# Nanobody design against a bacterial nucleotidyltransferase domain-containing protein

Target sequence: MNPKKIDLSQIINAILREVDAEKVILFGSRARGDNKPTSDLDLLVIEKGKFSKERSRWNETKKIRMALKDYKISKDILVFTEEEVNYWKDSINHIIPTCLEEGKVLYERS

Starting nanobody, numbered sequentially rather than by an antibody scheme: DVQLQESGGGLVQAGGSLRLSCAASGSTFSIPESGWWRQAPGKEREFVARIDALGHTDLADSVKGRFTISIDSAENTLALQMNRLKPEDTAVYYCFAFGFRPYWGQGTQVTVSS

Modelled complex:
């Protein structure tokens, strides 16, 4: 079976079918435009609320990874809450400021 | 990527205590959550405890009041303090961390004898 070609609109739709995202940000080489076809797919998915044993980051991440399984490239998927993004947004040595500064917003809830 | 290594497991009598540690190495700057799961023989892996970077914790009902989860950010280690251990706590305990994907340690055996 041929690997699926990267289609960002289809990727976003697949994610939104599985999780209740507030925002999805593309980061890394694909956001900068210096990627190759084989480059990692780097996504930050932001959700409302908080995670707990009843609403686990584990299950949210698993649903996203399963929805994208037919894309045969390495995937870097970060799932954060709005509270966590707000906590880290001004931290010098954290990935969140990089995502917010260099990333491309692929989806944002109106 | 993240590498996780558990330590501190062993054999202890019921009512005793153990402290598990999990050392993380590699690219750890993106980890929003870490924790512990356990697996007894013939059973599915089950949740024990989680902690996020903001210090929010959750523990499984079966261990609340007996176990405490904590992070030593200076040492980049995750700890699980296990008090008043029961034979039903016998399991392989796995450290996990969420980075770009869930990462798991190799596991450490905890055996609680009656």
């Amino acid at each position: 079976m041929n690997p699926k070609k990267i289609d960002l609109s289809q990727i976003i739709n697949a994610i939104l079918r599985e999780v209740d995202a507030e925002k999805v940000i593309l980061f890394g080489s694909r956001a900068r435009g210096d990627n190759k076809p084989t480059s990692d797919l780097d996504l930050l998915v932001i959700e409302k609320g908080k995670f707990s044993k009843e609403r686990s980051r584990w299950n949210e991440t698993k649903k996203i990874r399963m929805a994208l399984k037919d894309y045969k490239i390495s995937k870097d998927i970060l799932v954060f809450t709005e509270e966590e993004v707000n906590y880290w947004k001004d931290s010098i040595n954290h990935i969140i400021p990089t995502c917010l500064e260099e990333g491309k917003v692929l989806y944002e809830r109106s | 990527d993240v590498q996780l290594q558990e330590s501190g497991g062993g054999l202890v009598q019921a009512g005793g205590s153990l402290r598990l540690s999990c050392a993380a190495s590699g690219s750890t700057f993106s980890i929003p959550e870490s924790g512990w799961w356990r697996q007894a023989p013939g059973k599915e892996r089950e949740f024990v405890a989680r902690i996020d970077a903001l210090g929010h914790t959750d523990l499984a009902d079966s261990v609340k009041g007996r176990f405490t989860i904590s992070i030593d950010s200076a040492e980049n280690t995750l700890a699980l303090q296990m008090n008043r251990l029961k034979p039903e706590d016998t399991a392989v305990y796995y450290c996990f961390a969420f980075g770009f994907r869930p990462y798991w340690g190799q596991g450490t055996q905890v055996t609680v004898s009656s």

All structures and outcomes here are computed predictions, with no measurement of binding behind them.

## CDR1 and the neighbouring loops

S30I+D52V comes out far behind the starting design in the prediction. The binder's Ser30 originally rests against target Ile95, and its Asp52 lies near the similarly charged target Glu84. Valine might relieve that repulsion, but the variant cannot be placed reliably, so its contacts offer no explanation.

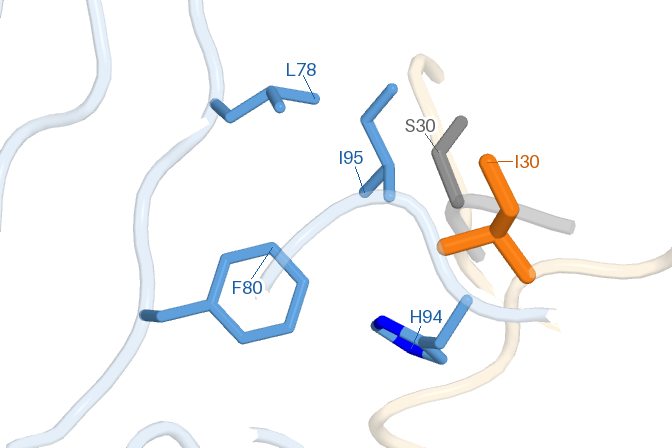
S30I beside target Leu78, Phe80, His94 and Ile95, with the old side chain gray, the new one orange and target residues blue. Each close-up shows one of several predicted models, with close polar atoms joined by dashes; the description keeps to bonds found in a majority of the models.

S30R+E33D is expected to reduce affinity sharply. No dependable binding arrangement emerges. The binder's Glu33 forms a salt bridge with target Arg57, which the shorter aspartate may struggle to reach, while arginine may be too bulky beside target Ile95.

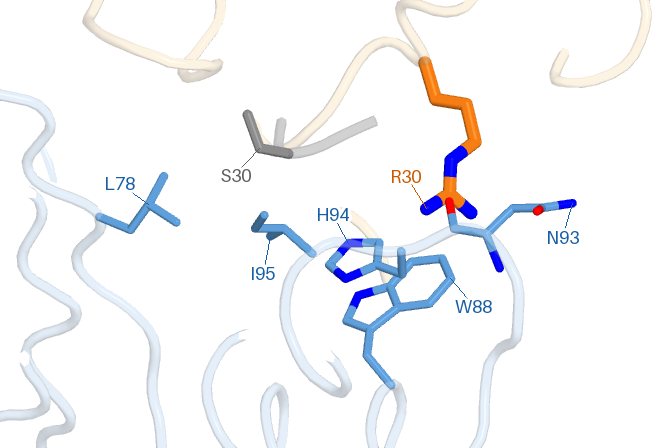
S30R, overlaid on the earlier pose, near target Trp88, Asn93, His94 and Ile95.

P32L+L59P+G99Y also falls far behind in the prediction. The binder's Pro32 sits against target Arg57 and Phe80, whereas its Leu59 and Gly99 only graze the surface. Exchanging prolines and glycines can reshape a backbone, a possible reason why this variant's placement is uncertain.

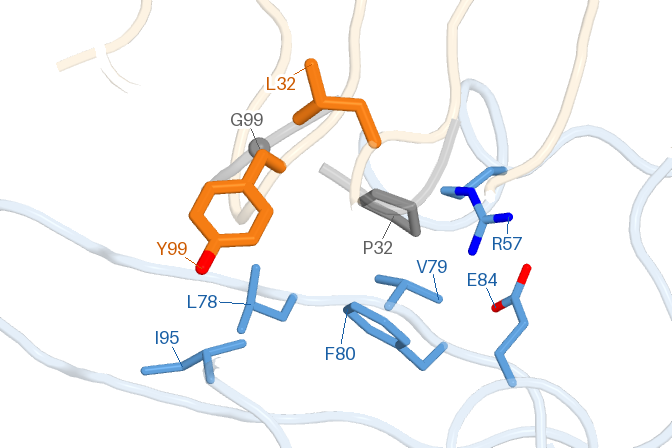
P32L+G99Y, overlaid on the earlier pose, near target Arg57, Leu78 and Phe80.

F29I+P102E comes out ahead in the prediction and becomes the running best. The binder's Ile29 keeps a backbone hydrogen bond to target His94, while its packing shifts from His94 and Ile95 to Asn93. In CDR3, Glu102 retains contact with target Trp58 and adds a salt bridge to Arg65, and binder Phe100 gains contact with target Ile95. The charge pair plausibly helps, though neither replacement is tested alone.

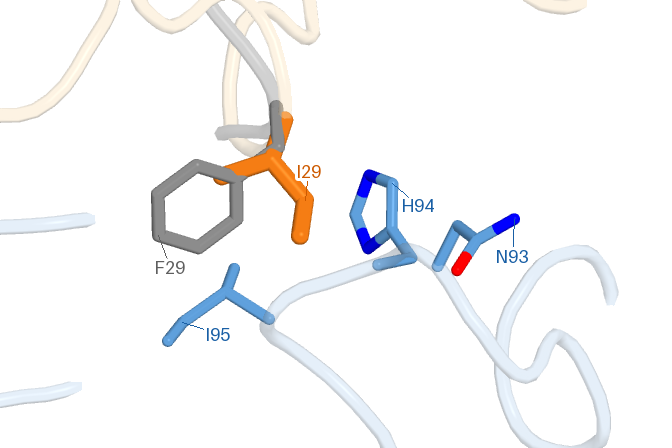
F29I beside target Asn93, His94 and Ile95.

## CDR2, CDR3 and the target helices

With L54F+D58T, predicted affinity drops far below the running best. The binder's Leu54 lies against target Glu83, Glu84 and Tyr87, and its Asp58 touches target Ser52 and Lys53. A rigid ring may fit the helix poorly, but the new complex is too uncertain to tell.

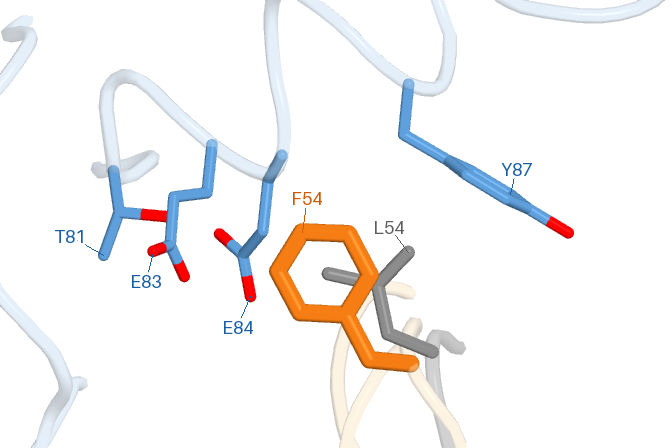
L54F beside target Glu83, Glu84 and Tyr87.

P32G+F100I+E102N lands far behind in the prediction. It removes the binder's rigid Pro32, its salt bridge to target Arg65, and the ring that contacts target Phe27, Asp76, Leu78 and Ile95. Any of these losses could explain why no convincing complex forms in the model.

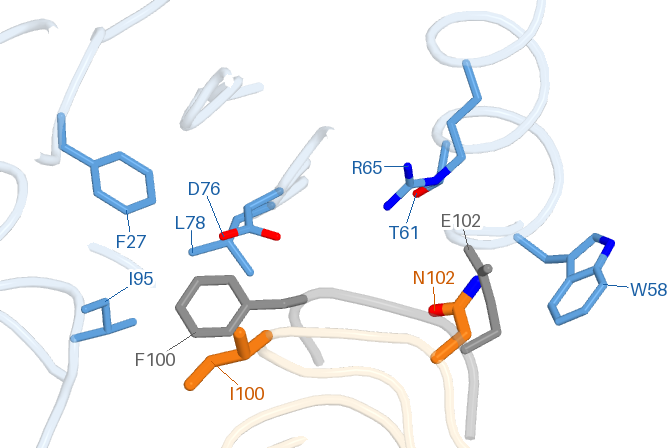
F100I+E102N, overlaid on the earlier pose, near target Trp58, Arg65, Asp76 and Leu78.

A large loss of affinity is expected for P32E+L54W+R101S. Glutamate introduces charge where proline meets target Arg57 and Phe80, tryptophan adds bulk by target Tyr87, and serine gives up the salt bridge from binder Arg101 to target Asp76. Without a reliable placement, these remain candidate causes.

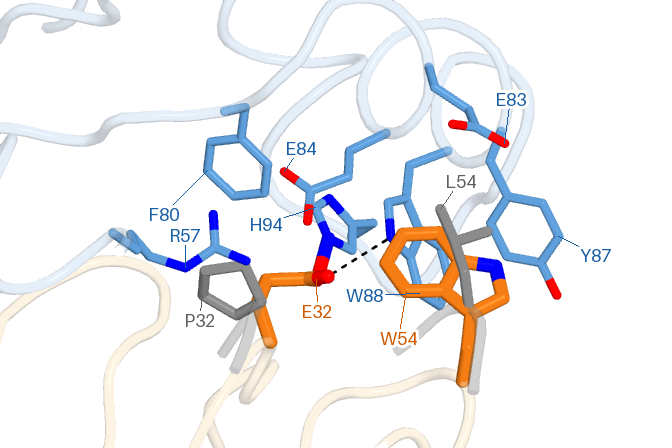
L54W+P32E with target Arg57, Phe80, Glu84 and Tyr87.

E33D+L54A trails far behind in the prediction, and its position on the target is unresolved. Both replacements shorten a contacting side chain. Aspartate may weaken the pairing with target Arg57 despite keeping the charge, and alanine probably covers less of target Glu83, Glu84 and Tyr87.

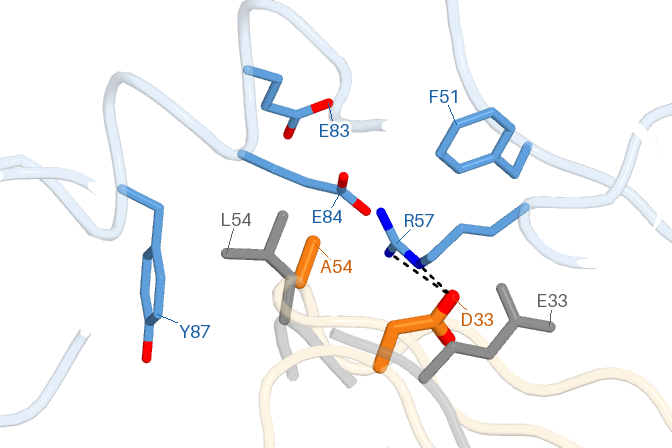
E33D+L54A with target Arg57, Glu83, Glu84 and Tyr87.

D52N+F100P is expected to reduce affinity greatly. The binder's Asn52 turns a repulsion with target Glu84 into a hydrogen bond, but Pro100 no longer reaches target Phe27 or Ile95. Farther away, binder Phe47 and Arg50 lose contacts with the target loop from Phe51 to Lys53. One attractive new bond apparently cannot offset the wider losses.

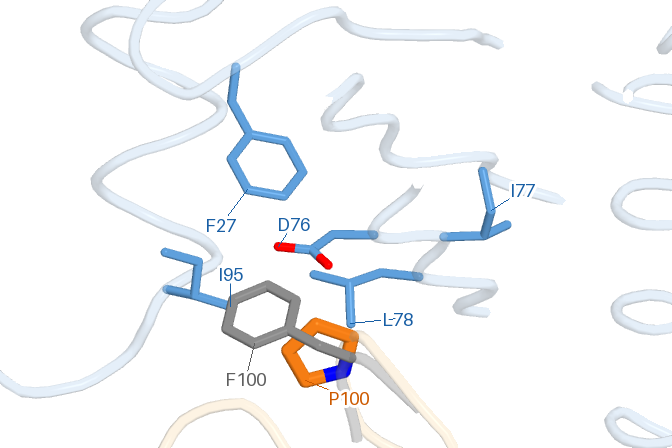
F100P beside target Phe27, Asp76, Leu78 and Ile95.

S30T+G99A comes out behind in the prediction. The binder's Thr30 trades contact with target Ile95 for contact with His94 and a hydrogen bond to the Asn93 backbone, while binder Ala99 still hardly meets the target. Binder Phe100 also leaves Ile95, which may matter, but hydrogen bonds are gained elsewhere and the contacts do not clearly explain the decline.

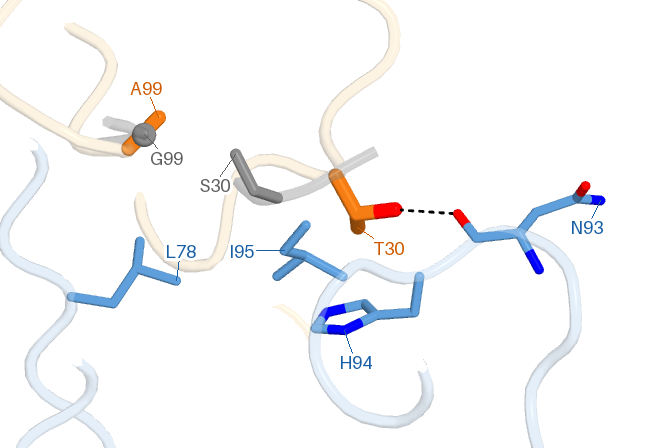
S30T+G99A with target Leu78, Asn93, His94 and Ile95.

A53G+H56N is expected to enhance affinity, and both replacements join the running best. The binder's Gly53 only brushes target Trp88, where alanine had packed. Its Asn56 has no stable partner, where histidine had grazed target Lys50 and Glu83. Binder Glu102 gains a hydrogen bond to target Trp58, while binder Trp104 loses contact with it. These changes leave the gain largely unexplained.

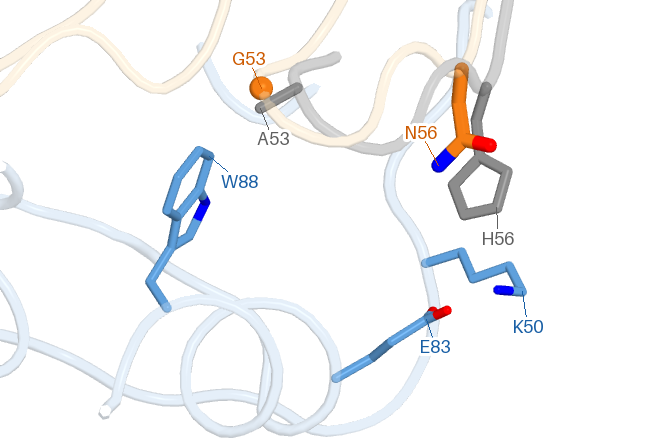
A53G+H56N beside target Lys50, Glu83 and Trp88.

## The target strand from Asp76 to Phe80

The prediction puts D52V+F100E far behind, with no trustworthy binding geometry. Glutamate replaces the binder's Phe100 ring with a negative charge beside target Asp76. Repulsion there is a reasonable suspect, although the valine near target Glu84 may also contribute.

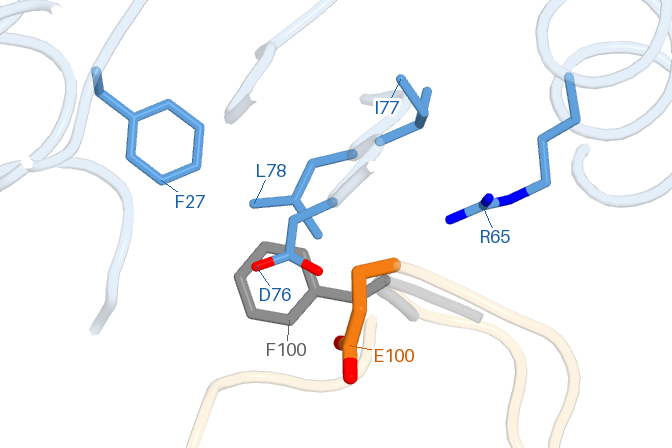
F100E, overlaid on the earlier pose, near target Phe27, Arg65, Asp76 and Leu78.

For I29E+P32D, a steep fall in affinity is expected. The binder's Ile29 contacts target Asn93 and His94, and its Pro32 contacts target Arg57 and Phe80. The variant's placement is unclear, but carboxylates are costly to remove from water and may substitute poorly for this nonpolar packing.

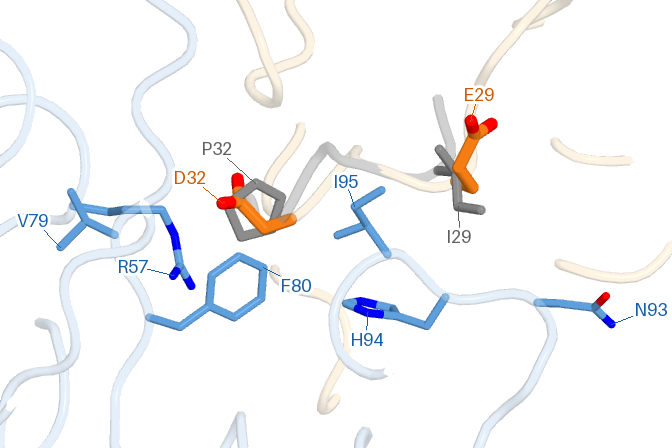
I29E+P32D with target Arg57, Phe80, Asn93 and His94.

L54I+G99F+F100R moves ahead in the prediction and is carried forward. The binder's Ile54 keeps leucine's partners, and its Phe99 packs against target Leu78, which glycine scarcely reached. Binder Arg100 gives up target Phe27 and Arg65 but still touches Leu78 and forms a salt bridge with Asp76, as binder Arg101 loses its own. Arginine probably suits this site because it combines a hydrocarbon stem with a positive tip. Binder Pro32 also gains a backbone hydrogen bond to target Arg57, and no single replacement can take the credit.

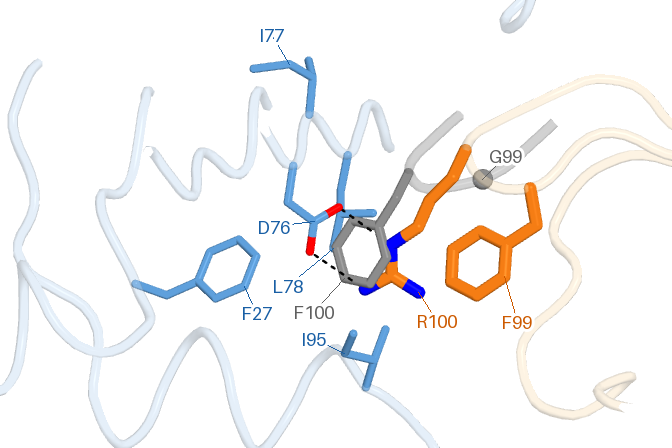
G99F+F100R beside target Phe27, Asp76, Ile77 and Leu78.

## Around target Trp58, Tyr87 and Phe51

D52F+F98L is expected to reduce affinity substantially. The binder's Phe98 spans target Arg57, Trp58 and Thr61, a surface that leucine may cover less well, while phenylalanine at 52 may crowd target Glu84. The modelled complex is too doubtful to separate these ideas.

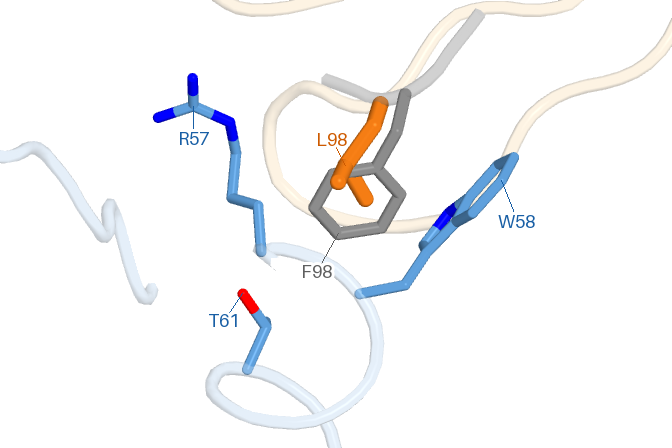
F98L beside target Arg57, Trp58 and Thr61.

S30I+I54P+N56H ends up far behind in the prediction. The binder's Ile30 meets target Trp88 instead of His94, and its Pro54 loses Trp88. In the running best, binder Asn56 now hydrogen-bonds to target Lys50 and Glu83, and histidine keeps only the Glu83 bond. Binder Pro32 and Glu33 also lose some contact with target Arg57, suggesting that the disturbance spreads.

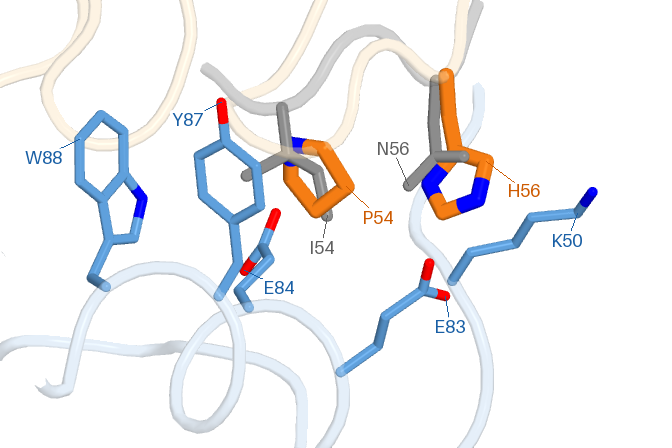
I54P+N56H with target Lys50, Glu83, Tyr87 and Trp88.

Predicted affinity falls heavily with F96L+F98G. Both original binder rings rest against target Trp58, whereas Leu96 makes no lasting contact and Gly98 merely skims it. Binder Trp104, which touches Trp58 again in the running best, also lets go. Stripping away this aromatic cluster is a likely cause.

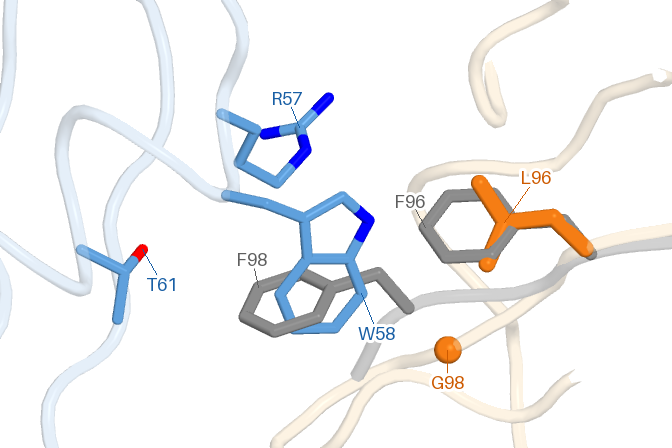
F96L+F98G beside target Arg57, Trp58 and Thr61.

R50H+R100Y comes out far behind in the prediction and has no well-defined placement. The binder's Arg50 packs against target Phe51 and Ser52 and hydrogen-bonds to the Phe51 backbone, which histidine may be too short to do. Tyrosine cannot preserve the salt bridge to target Asp76.

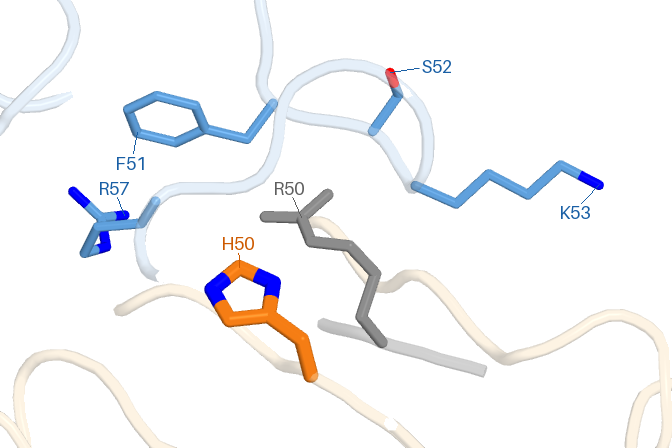
R50H beside target Phe51, Ser52, Lys53 and Arg57.

## The whole interface

The overall best design carries F29I+A53G+L54I+H56N+G99F+F100R+P102E and stands far ahead of the start in the prediction, with a confidently modelled interface.

Its sequence: DVQLQESGGGLVQAGGSLRLSCAASGSTISIPESGWWRQAPGKEREFVARIDGIGNTDLADSVKGRFTISIDSAENTLALQMNRLKPEDTAVYYCFAFFRREYWGQGTQVTVSS

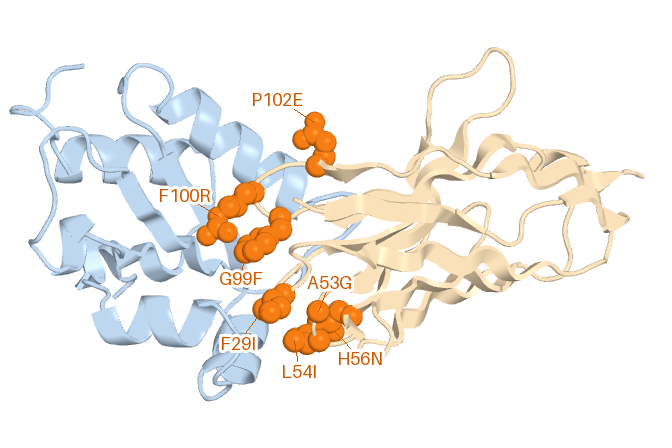
The whole final complex, with the target pale blue, the binder pale orange and side chains that differ from the start as orange spheres.

The predictions favor a binder that surrounds target Trp58 with aromatic side chains, here Trp37, Phe96, Phe98 and Trp104, with Glu102 alongside. At the target strand, they favor a ring at binder position 99 against Leu78, together with a long, positive side chain at 100 facing Asp76. In CDR1, they favor keeping Pro32 against target Arg57 and Phe80, and Glu33 paired with Arg57.

In CDR2, the preferred combination has Arg50 reaching the target Phe51 backbone, glycine at 53, leucine or isoleucine at 54 against the helix bearing target Tyr87, and asparagine at 56. The binder's acidic Asp58 and Asp61 complement target Lys53.

The predictions disfavor variants that replace binder Pro32, shorten Glu33, shrink Phe98, enlarge Ser30, put an acid at 100, or put an aromatic residue, alanine or proline at 54. Every variant replacing binder Asp52 also falls behind, despite that residue's apparent repulsion with target Glu84. All of these preferences come from combined replacements, so each is an inference about the individual position.